Target, a polymerase beta nucleotidyltransferase domain-containing protein from Saganbacteria: MRSAMIADEKTIKNSIEFIKDKISPEKIYLFGSYAKGNPTAASDLDFLIIKTTTLPKHKRAWPLYSLDKSKKIGFPIGIDFIVYTPEEFNIQINEPNSLAGEVARTGKLLYERK

Starting binder, a 78-residue minibinder: SMSDAEKLERARQLMRKQGMPEEIIDELVRATPPAALLEAFELLDGGRGEEAIRRYSSPEYAKLKYYLQVAVKNLRRQ

Computed backbone of the complex, before any changes:
């Protein structure tokens, strides 16, 4: 069974506002198939979020999986949230097989605080 | 053996250790038998999250399975 839904610009905008409200990030990147312009109905929305935090990596994204996520975003299928600190992103950006490197090549900066 | 209340208290501690918000913890407690919650989050805490997902794949555990999958994904992506 496949999802009947490909996310549109409104869904991406709602996701940005949701992420901002939940964790107040420095930056939000879109990456993966949506950033490349070739999503399918099975594609997850993929966000790399840059947030200064002392939390260990595995705890950072939990606030984004709140019970109101689907209602606020209006997107019933998979959304992936990955949270790096600015330092982690900057260290990894030049690694050819890293997520930060992929985001630098094919991602889209959707939000930057200021 | 542990009472249901004792199982729930320990399961809540393990869920908080993962960083799970209280609203999600409360939802899982409402939806999931205490023994299942405790076993699943003990397995996850011991690095056996994929085993927890396999054990709780029946439709009656759909919410538990979903949040176990989130937890495993969060642990891997770092």
């Amino acid at each position: 069974m496949r999802s009947a839904m490909i996310a549109d610009e409104k869904t991406i905008k709602n996701s940005i506002e949701f992420i901002k409200d939940k964790i107040s990030p420095e930056k939000i990147y879109l990456f993966g198939s949506y950033a490349k312009g070739n999503p399918t109905a099975a594609s997850d929305l993929d966000f790399l979020i840059i947030k200064t935090t002392t939390l260990p990596k595995h705890k950072r994204a939990w606030p984004l999986y709140s019970l109101d996520k689907s209602k606020k975003i209006g997107f019933p299928i998979g959304i992936d949230f990955i949270v790096y600190t600015p330092e982690e992103f900057n260290i990894q950006i030049n690694e050819p097989n890293s997520l930060a490197g992929e985001v630098a090549r094919t991602g889209k900066l959707l939000y930057e605080r200021k | 053996s542990m009472s249901d209340a004792e199982k729930l208290e320990r399961a809540r501690q393990l869920m908080r250790k993962q960083g799970m918000p209280e609203e999600i913890i409360d939802e899982l407690v409402r939806a999931t038998p205490p023994a299942a919650l405790l076993e699943a989050f003990e397995l996850l805490d011991g690095g056996r999250g994929e085993e927890a997902i396999r054990r709780y794949s029946s439709p009656e555990y759909a919410k538990l399975k979903y949040y176990l999958q989130v937890a495993v994904k969060n642990l891997r992506r770092q």

The target sequence may be one domain of a longer protein. Every structure here is a computed model and every outcome a prediction from how its interface scored; nothing was measured.

The site centred on the target's Trp62, a broad aromatic surface on a helical stretch. Around it lay His58, Pro63, Tyr65 and Leu67. Charge framed this greasy middle: lysines at 22, 57, 59 and 69, and acids at Asp68 and Asp80, the latter on a strand beside Phe81 and Ile82.

The starting binder met this surface with three segments. The end of its first helix and the loop after it brought Gln18, Met20 and Pro21 to Trp62. Its second helix set Ile24 against Trp62, and Glu23 and Glu27 against Leu67. Its fifth helix ran across the middle, with Tyr67, Val70 and Ala71 on Trp62, Asn74 and Leu75 on His58, and Lys73 and Arg77 paired with Asp80.

## Trial 1: phenylalanine in place of Tyr66

The first swap removed one hydroxyl group from the binder's fifth helix. Tyr66 sat at the rim of the interface, grazing the target's Tyr65 and Lys69.

The swap was predicted to be neutral, so the starting binder remained the best design so far. Phe66 now rested against the target's Leu67 and Ile77, while the binder's Tyr67 lost its contact with Trp62. The gain and the loss may have offset each other.

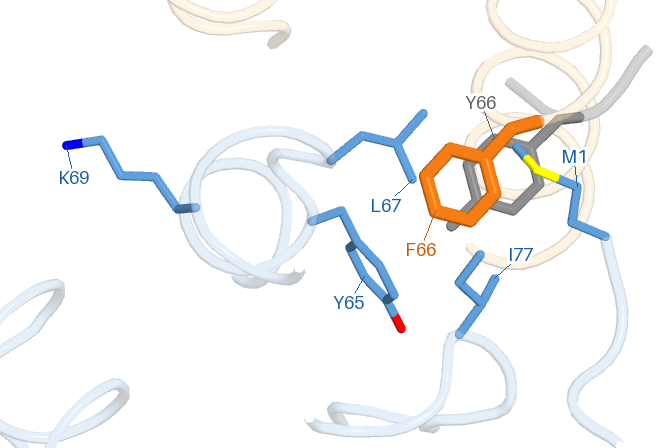
Phenylalanine in place of the binder's Tyr66, with the old side chain in gray, the new one in orange, and the target's Met1, Tyr65, Leu67, Lys69 and Ile77 in blue. Throughout, dashed lines are the polar contacts of just the one model drawn; the text goes by what most predictions agree on, which may be fewer bonds.

## Trial 2: tyrosine in place of Gln18, leucine in place of Tyr67

Two swaps came together. Gln18, at the end of the first helix, made a hydrogen bond to the target's Trp62 through its own backbone. Tyr67, on the fifth helix, laid its ring against the same tryptophan.

The pair was predicted to weaken binding and was dropped. Tyr18 kept the backbone hydrogen bond, as a bond that doesn't use the side chain can. Leu67 only brushed the target's Trp62 and Leu67. The lost aromatic contact is a plausible cause, but the trial could not separate the two swaps.

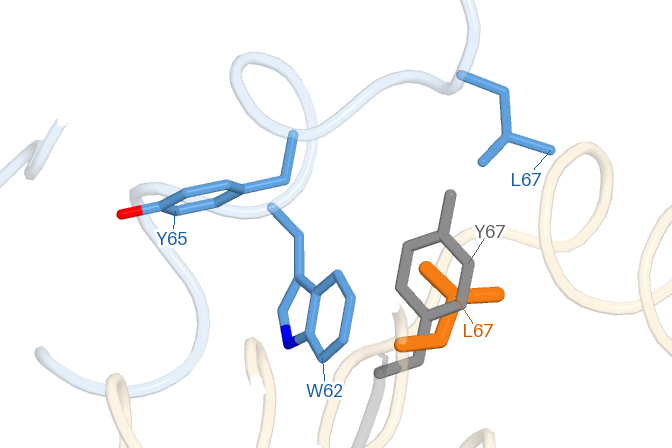
Leucine in place of the binder's Tyr67, drawn with the target's Trp62, Tyr65 and Leu67.

## Trial 3: threonine in place of Arg77

Arg77 lay near the end of the fifth helix. It formed a salt bridge with the target's Asp80 and also rested against Ile82.

Trading this long, charged side chain for a short, neutral one made no clear difference to predicted binding, and the best design so far stood. Thr77 still touched Ile82, but the salt bridge was gone. Lys73 also paired with Asp80, which may be why losing one of two positive partners cost so little.

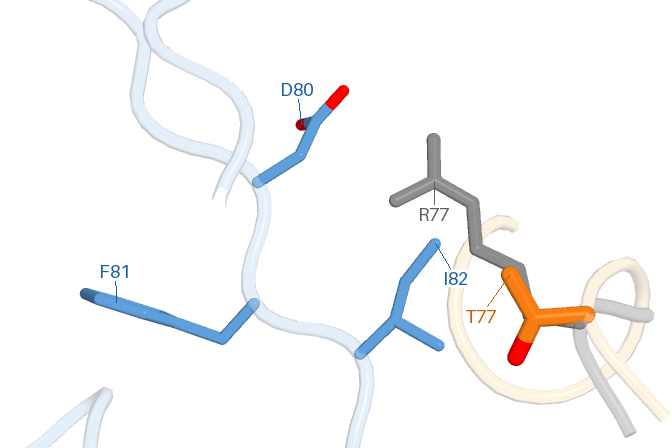
Threonine in place of the binder's Arg77, drawn with the target's Asp80, Phe81 and Ile82.

## Trial 4: leucine in place of Gln18

Position 18 came up again, this time alone. Gln18's listed contact was the hydrogen bond from its backbone to the target's Trp62.

The modelled interaction was about as strong as before, and the swap was not carried forward. Leu18 made the same backbone hydrogen bond and no new contact. The side chain here probably matters little, since the backbone does the work.

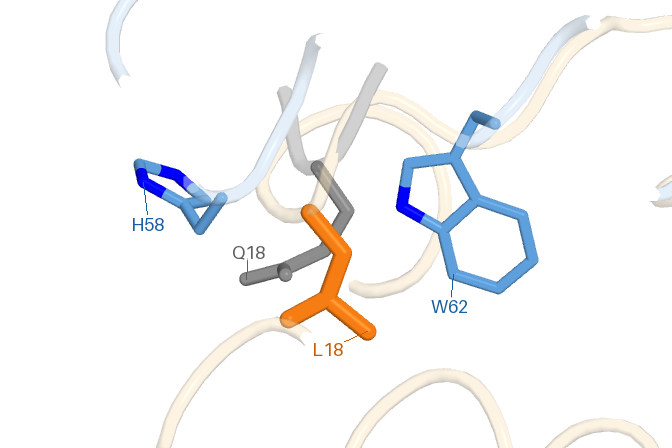
Leucine in place of the binder's Gln18, drawn with the target's His58 and Trp62.

## Trial 5: tyrosine in place of Arg77

Here Arg77, with its salt bridge to Asp80 and its contact with Ile82, gave way to a large aromatic residue.

The result was a predicted binder of about the same quality, and the best design so far was unchanged. Tyr77 rested against Ile82 and made no salt bridge. As with threonine, Lys73 still paired with Asp80, and that may have covered the loss.

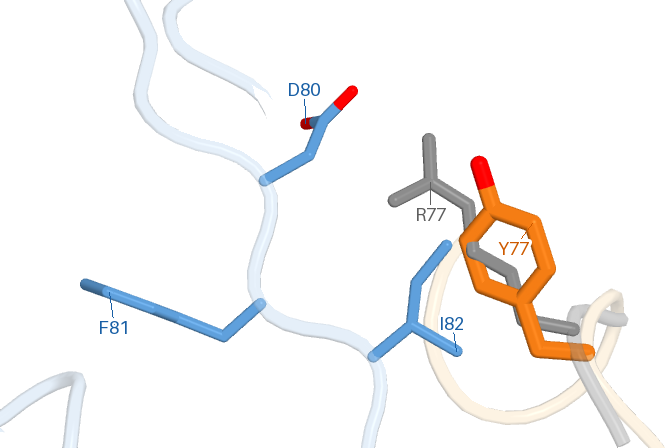
Tyrosine in place of the binder's Arg77, drawn with the target's Asp80, Phe81 and Ile82.

## Trial 6: aspartate in place of Met20, lysine in place of Glu27

Met20, in the loop after the first helix, covered part of the target's Trp62. Glu27, on the second helix, lay against the target's Leu67. One swap put a charge where a nonpolar side chain had been; the other reversed a charge.

Together they were predicted to be strongly deleterious, and neither was kept. The model no longer placed the binder with any confidence, so no new contacts can be read. Aspartate is a poor replacement for a nonpolar residue on tryptophan, which may be part of the reason, but the two swaps were not separated.

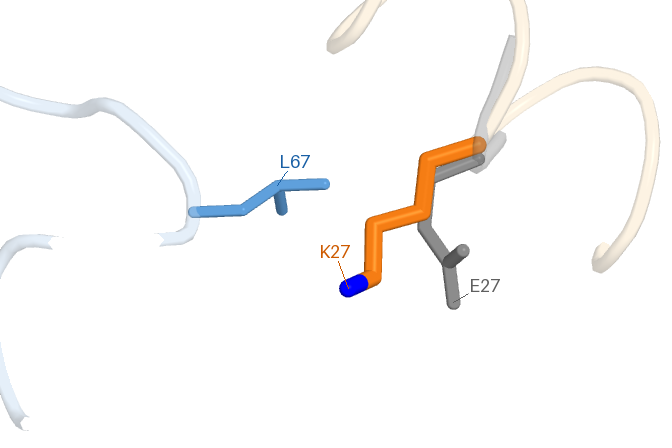
Lysine in place of the binder's Glu27, with the variant laid onto the earlier design's pose and the target's Leu67 drawn.

## Trial 7: arginine in place of Val70

Val70 sat in the middle of the fifth helix, a compact nonpolar side chain against the target's Trp62 and Tyr65.

Arginine made a poorer predicted binder, and valine stayed. Arg70 touched the same two aromatic residues, so the contact list alone doesn't explain the drop. A likely reason is the cost of placing a long, charged side chain in a mostly nonpolar spot.

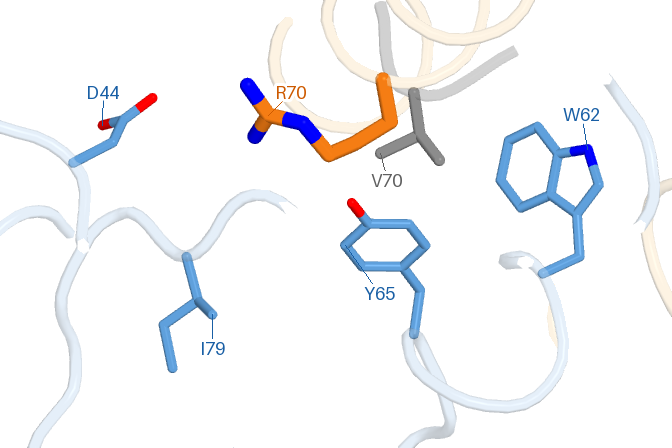
Arginine in place of the binder's Val70, drawn with the target's Asp44, Trp62, Tyr65 and Ile79.

## Trial 8: glutamate in place of Lys73

Lys73, one helical turn past Val70, formed a salt bridge with the target's Asp80. This swap reversed its charge.

Binding was predicted to weaken, and the swap was set aside. Glu73 had no lasting contact with the target. Two negative charges repel, so glutamate probably turned an attraction to Asp80 into a liability.

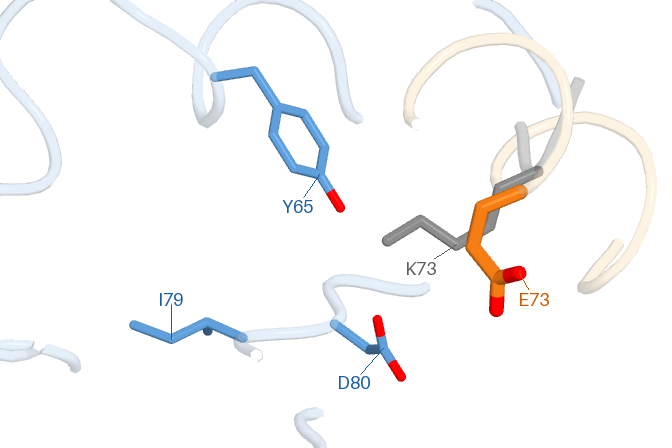
Glutamate in place of the binder's Lys73, drawn with the target's Tyr65, Ile79 and Asp80.

## Trial 9: leucine in place of Asn74

Asn74 followed directly on the fifth helix. Its polar side chain touched only the target's His58, although Trp62 and Tyr65 were close by.

Leucine was predicted to strengthen binding, and this variant became the best design so far. Leu74 reached His58, Trp62 and Tyr65 together. Nearby, Pro21 gained a contact with Pro63, and Tyr67 a hydrogen bond to the backbone of Tyr65, while Ile24 lost its hold on Trp62. A nonpolar side chain probably suits this largely aromatic patch better than an amide.

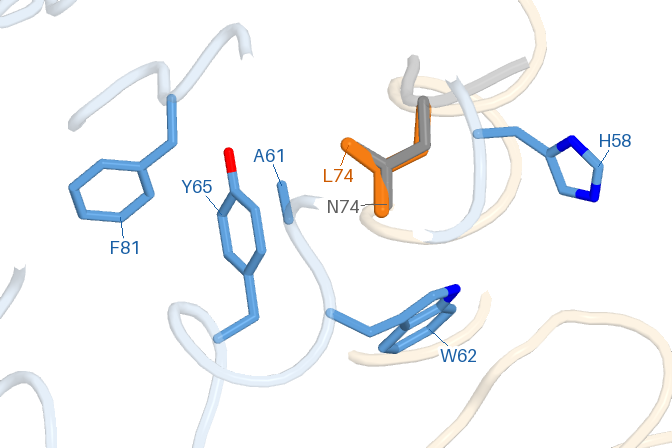
Leucine in place of the binder's Asn74, drawn with the target's His58, Ala61, Trp62, Tyr65 and Phe81.

## Trial 10: glutamate in place of Ser58

Ser58 belonged to a loop of the binder and had no steady contact with the target.

Adding a negative charge there was predicted to be neutral, and the design with Leu74 remained the best. Glu58 did not reach the target either. The contact between Pro21 and Pro63 disappeared, without visible cost. A position this far from the interface would be expected to have little direct effect.

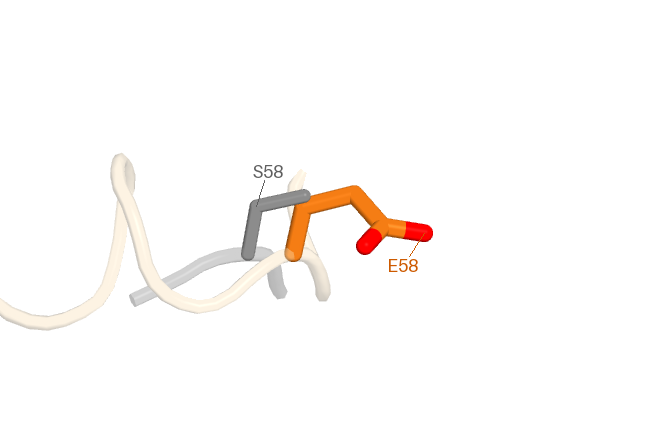
Glutamate in place of the binder's Ser58, where no target residue is close enough to be drawn.

## Trial 11: threonine in place of Leu74

The newly placed Leu74, in contact with His58, Trp62 and Tyr65, was exchanged for a shorter side chain carrying a hydroxyl.

The modelled interaction became weaker, and leucine was retained. Thr74 formed a hydrogen bond to the backbone of His58 and rested against that residue, but no longer reached Trp62 or Tyr65. Lys73 also lost a hydrogen bond to Tyr65. The new polar contact apparently did not repay the lost nonpolar ones.

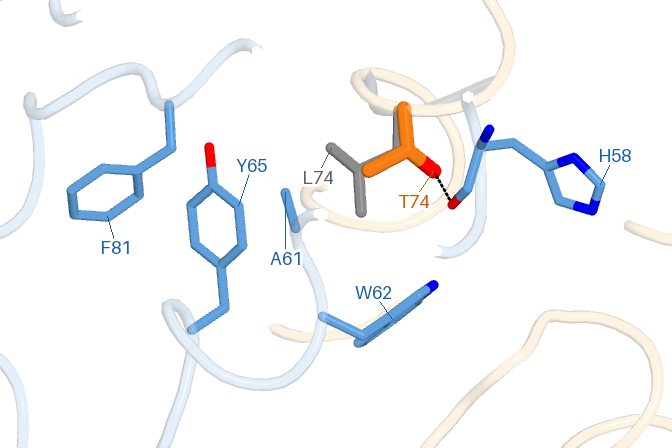
Threonine in place of the binder's Leu74, drawn with the target's His58, Ala61, Trp62, Tyr65 and Phe81.

## Trial 12: arginine in place of Lys17, phenylalanine in place of Tyr66

Lys17, on the first helix, skimmed the target's His58 and Lys59. Tyr66 was again at the rim, lightly touching Tyr65 and Lys69. The first swap kept a positive charge; the second removed a hydroxyl.

Predicted binding hardly moved, so neither swap was adopted. Arg17 touched only Lys59, and lightly. Phe66 settled against Leu67 and Ile77, but Tyr67 lost its contacts with Trp62 and the backbone of Tyr65, and Leu74 let go of Tyr65. Gains and losses may have cancelled once more.

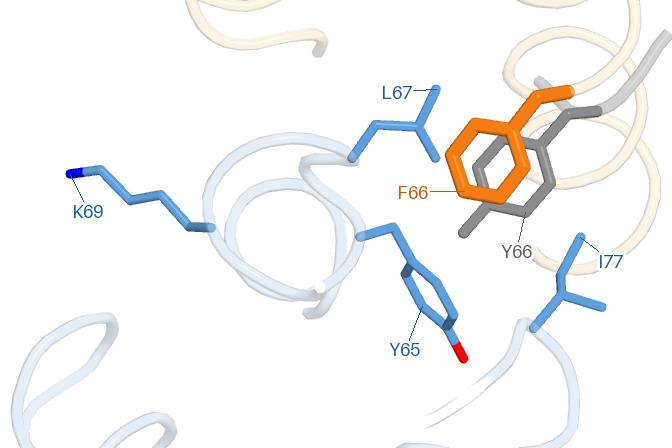
Phenylalanine in place of the binder's Tyr66, drawn with the target's Tyr65, Leu67, Lys69 and Ile77.

## Trial 13: asparagine in place of Tyr61, phenylalanine in place of Tyr66

Tyr61 lay in a loop just before the fifth helix and made no steady contact with the target. Tyr66 had only its slight touch on Tyr65 and Lys69.

This combination was a better predicted binder and became the best design so far. Asn61 still did not touch the target. Phe66 now met Leu67 and Phe75, and Glu27 gained a hydrogen bond to Ser66, though it also came close to the like-charged Asp68. Phe66 had been neutral alone in the starting design and neutral beside Arg17, so Asn61 may have helped indirectly. It was not tested alone, and the contacts don't settle the question.

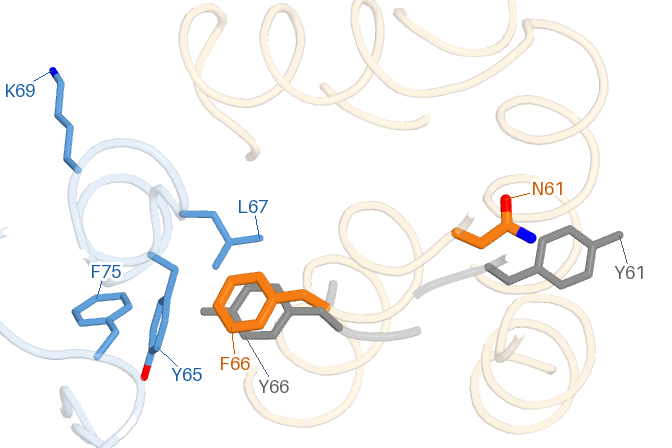
Phenylalanine in place of Tyr66 and asparagine in place of Tyr61 on the binder, drawn with the target's Tyr65, Leu67, Lys69 and Phe75.

## Trial 14: leucine in place of Tyr67, tyrosine in place of Arg77

In the best design so far, the binder's Tyr67 rested against the target's Leu67 and made a hydrogen bond to its backbone. Arg77 held Asp80 in a salt bridge, bonded to the backbone of Phe81 and touched Ile82.

The pair was predicted to be far worse and was rejected. The new leucine barely met Trp62, and Tyr77 kept only Ile82. Farther off, the salt bridge between Lys63 and Asp68 was lost. Tyr77 alone had been neutral in the starting design, which points toward the loss of Tyr67, though the background had since changed.

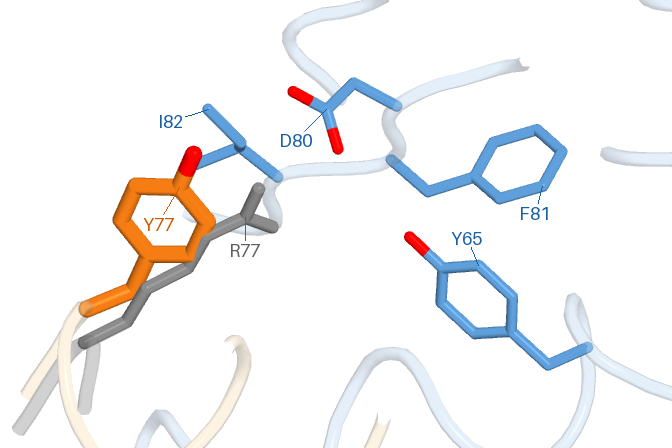
Tyrosine in place of the binder's Arg77, drawn with the target's Tyr65, Asp80, Phe81 and Ile82.

## Trial 15: tyrosine in place of Ala71, methionine in place of Leu74

Ala71 was a small residue lying close against the target's Trp62. Leu74 covered His58 and Trp62.

Both swaps added bulk, and together they made a much poorer predicted binder, so the best design so far held. Tyr71 still touched Trp62, and Met74 touched His58, Ala61 and Trp62. The losses were elsewhere: Glu27 let go of Ser66, and Lys63 of Asp68. Tyrosine may be too large for alanine's place, but the pair was never split.

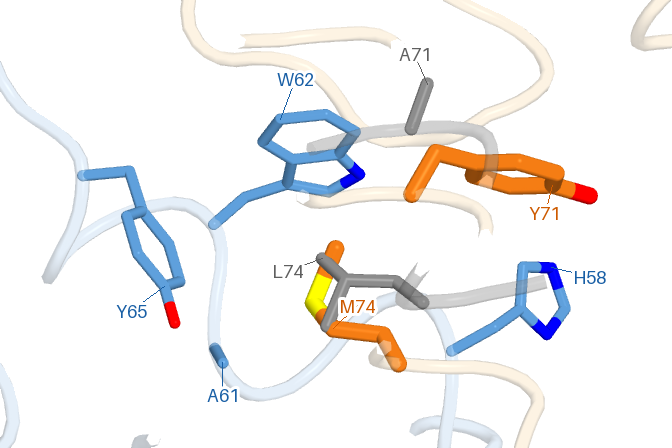
Methionine in place of Leu74 and tyrosine in place of Ala71 on the binder, drawn with the target's His58, Ala61, Trp62 and Tyr65.

## Trial 16: phenylalanine in place of Met20, glutamine in place of Val70

Both old residues were nonpolar: Met20 on the target's Trp62, Val70 on Trp62 and Tyr65. One swap brought in an aromatic ring, the other a polar amide.

The prediction was a large loss of binding, and neither swap went forward. The binder had no reliable placement in the model, leaving no contacts to compare. Glutamine's polarity may fit poorly at position 70, but Phe20 could equally have contributed.

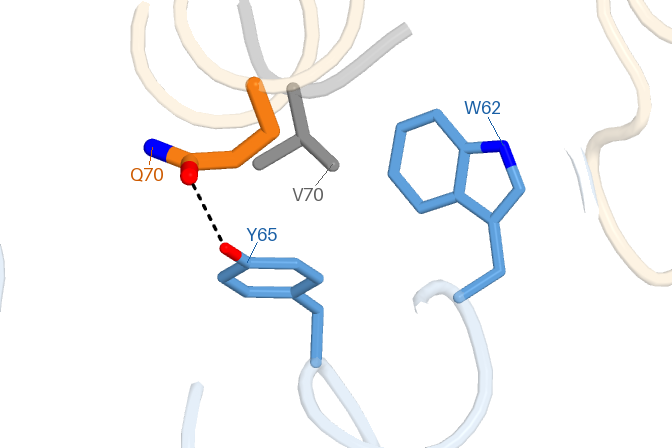
Glutamine in place of the binder's Val70, drawn with the target's Trp62 and Tyr65.

## Trial 17: aspartate in place of Met20, isoleucine in place of Leu74

Met20 again gave up its place on Trp62 to an acid. Leu74, against His58 and Trp62, was replaced by another nonpolar side chain of the same size but different shape.

The variant was predicted to bind far more weakly, and it was discarded. Once more the model gave no trustworthy pose. The charge at position 20 is the more drastic chemical change and perhaps the larger problem, but isoleucine's share is unknown.

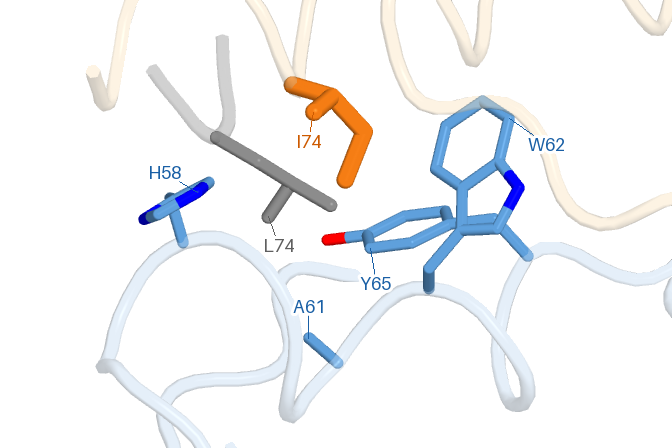
Isoleucine in place of the binder's Leu74, drawn with the target's His58, Ala61, Trp62 and Tyr65.

## Trial 18: leucine in place of Phe66

Phe66 rested against the target's Leu67 and Phe75. The swap kept the position nonpolar but removed the ring.

Leucine was predicted to be deleterious, and phenylalanine stayed. Leu66 made no steady contact with the target. Tyr67 returned to Trp62 and Glu27 to Leu67, but Ile24 and Glu27 both lost Ser66. The smaller side chain probably could not replace the ring's contacts.

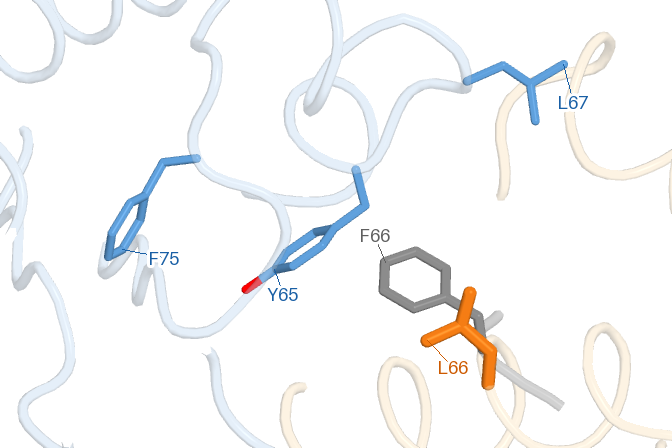
Leucine in place of the binder's Phe66, drawn with the target's Tyr65, Leu67 and Phe75.

## Trial 19: glutamate in place of Lys73

The charge reversal at position 73 was repeated in the improved background. Lys73 now had more to lose: a hydrogen bond to Tyr65 and contact with its side chain, besides the salt bridge with Asp80.

Predicted binding weakened again, and lysine was kept. Glu73 held nothing on the target steadily. Repulsion from Asp80 remains the simplest explanation, as it was in the starting design.

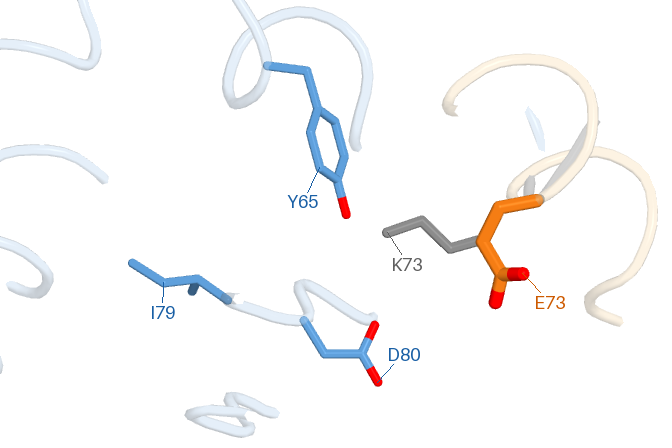
Glutamate in place of the binder's Lys73, drawn with the target's Tyr65, Ile79 and Asp80.

## The final design

The overall best was the design from trial 13, with Asn61, Phe66 and Leu74. It was predicted to bind far better than the starting binder.

Final binder: SMSDAEKLERARQLMRKQGMPEEIIDELVRATPPAALLEAFELLDGGRGEEAIRRYSSPENAKLKFYLQVAVKLLRRQ

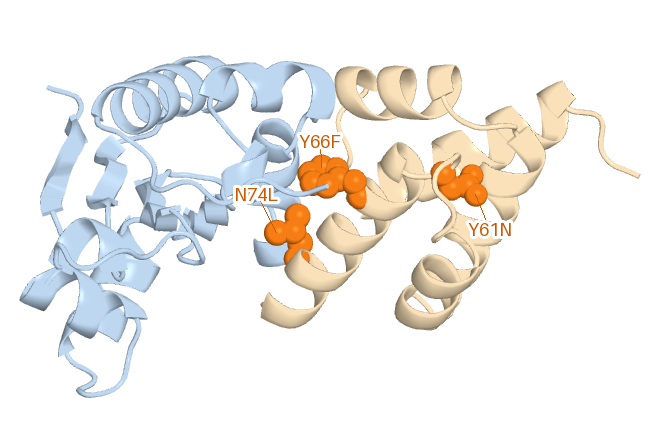
The whole final complex, with the target in pale blue, the binder in pale orange, and the side chains that differ from the start as orange spheres.

## What this target wants from a binder

The predictions favor a nonpolar fifth helix laid over the target's Trp62, with charges at its edges. Position 74 gave the clearest lesson: leucine beat asparagine, and threonine lost to leucine. Methionine and isoleucine failed there only alongside other swaps, so they remain unresolved. At position 70, compact, nonpolar valine was favored over arginine; glutamine fared badly too, but with Met20 also changed.

Position 73 needs a positive charge facing Asp80, since glutamate was worse in both backgrounds. Position 77 was more forgiving: threonine and tyrosine were each neutral in the starting design.

At position 66, phenylalanine suits the patch around Leu67 and Phe75, and leucine was worse. Its advantage over tyrosine appeared only together with Asn61. Tyrosine at position 67 looks worth keeping, because both pairs that replaced it with leucine lost ground, though neither isolated it.

Caution is also sensible at Met20 and Ala71, both of which touch Trp62. Every variant that changed either was predicted to be far worse, but always with a second swap. Position 18 works through its backbone, and leucine there was neutral.

The things to avoid, then, are negative charge facing Asp80, and charged or short polar side chains where the helix crosses the aromatic centre.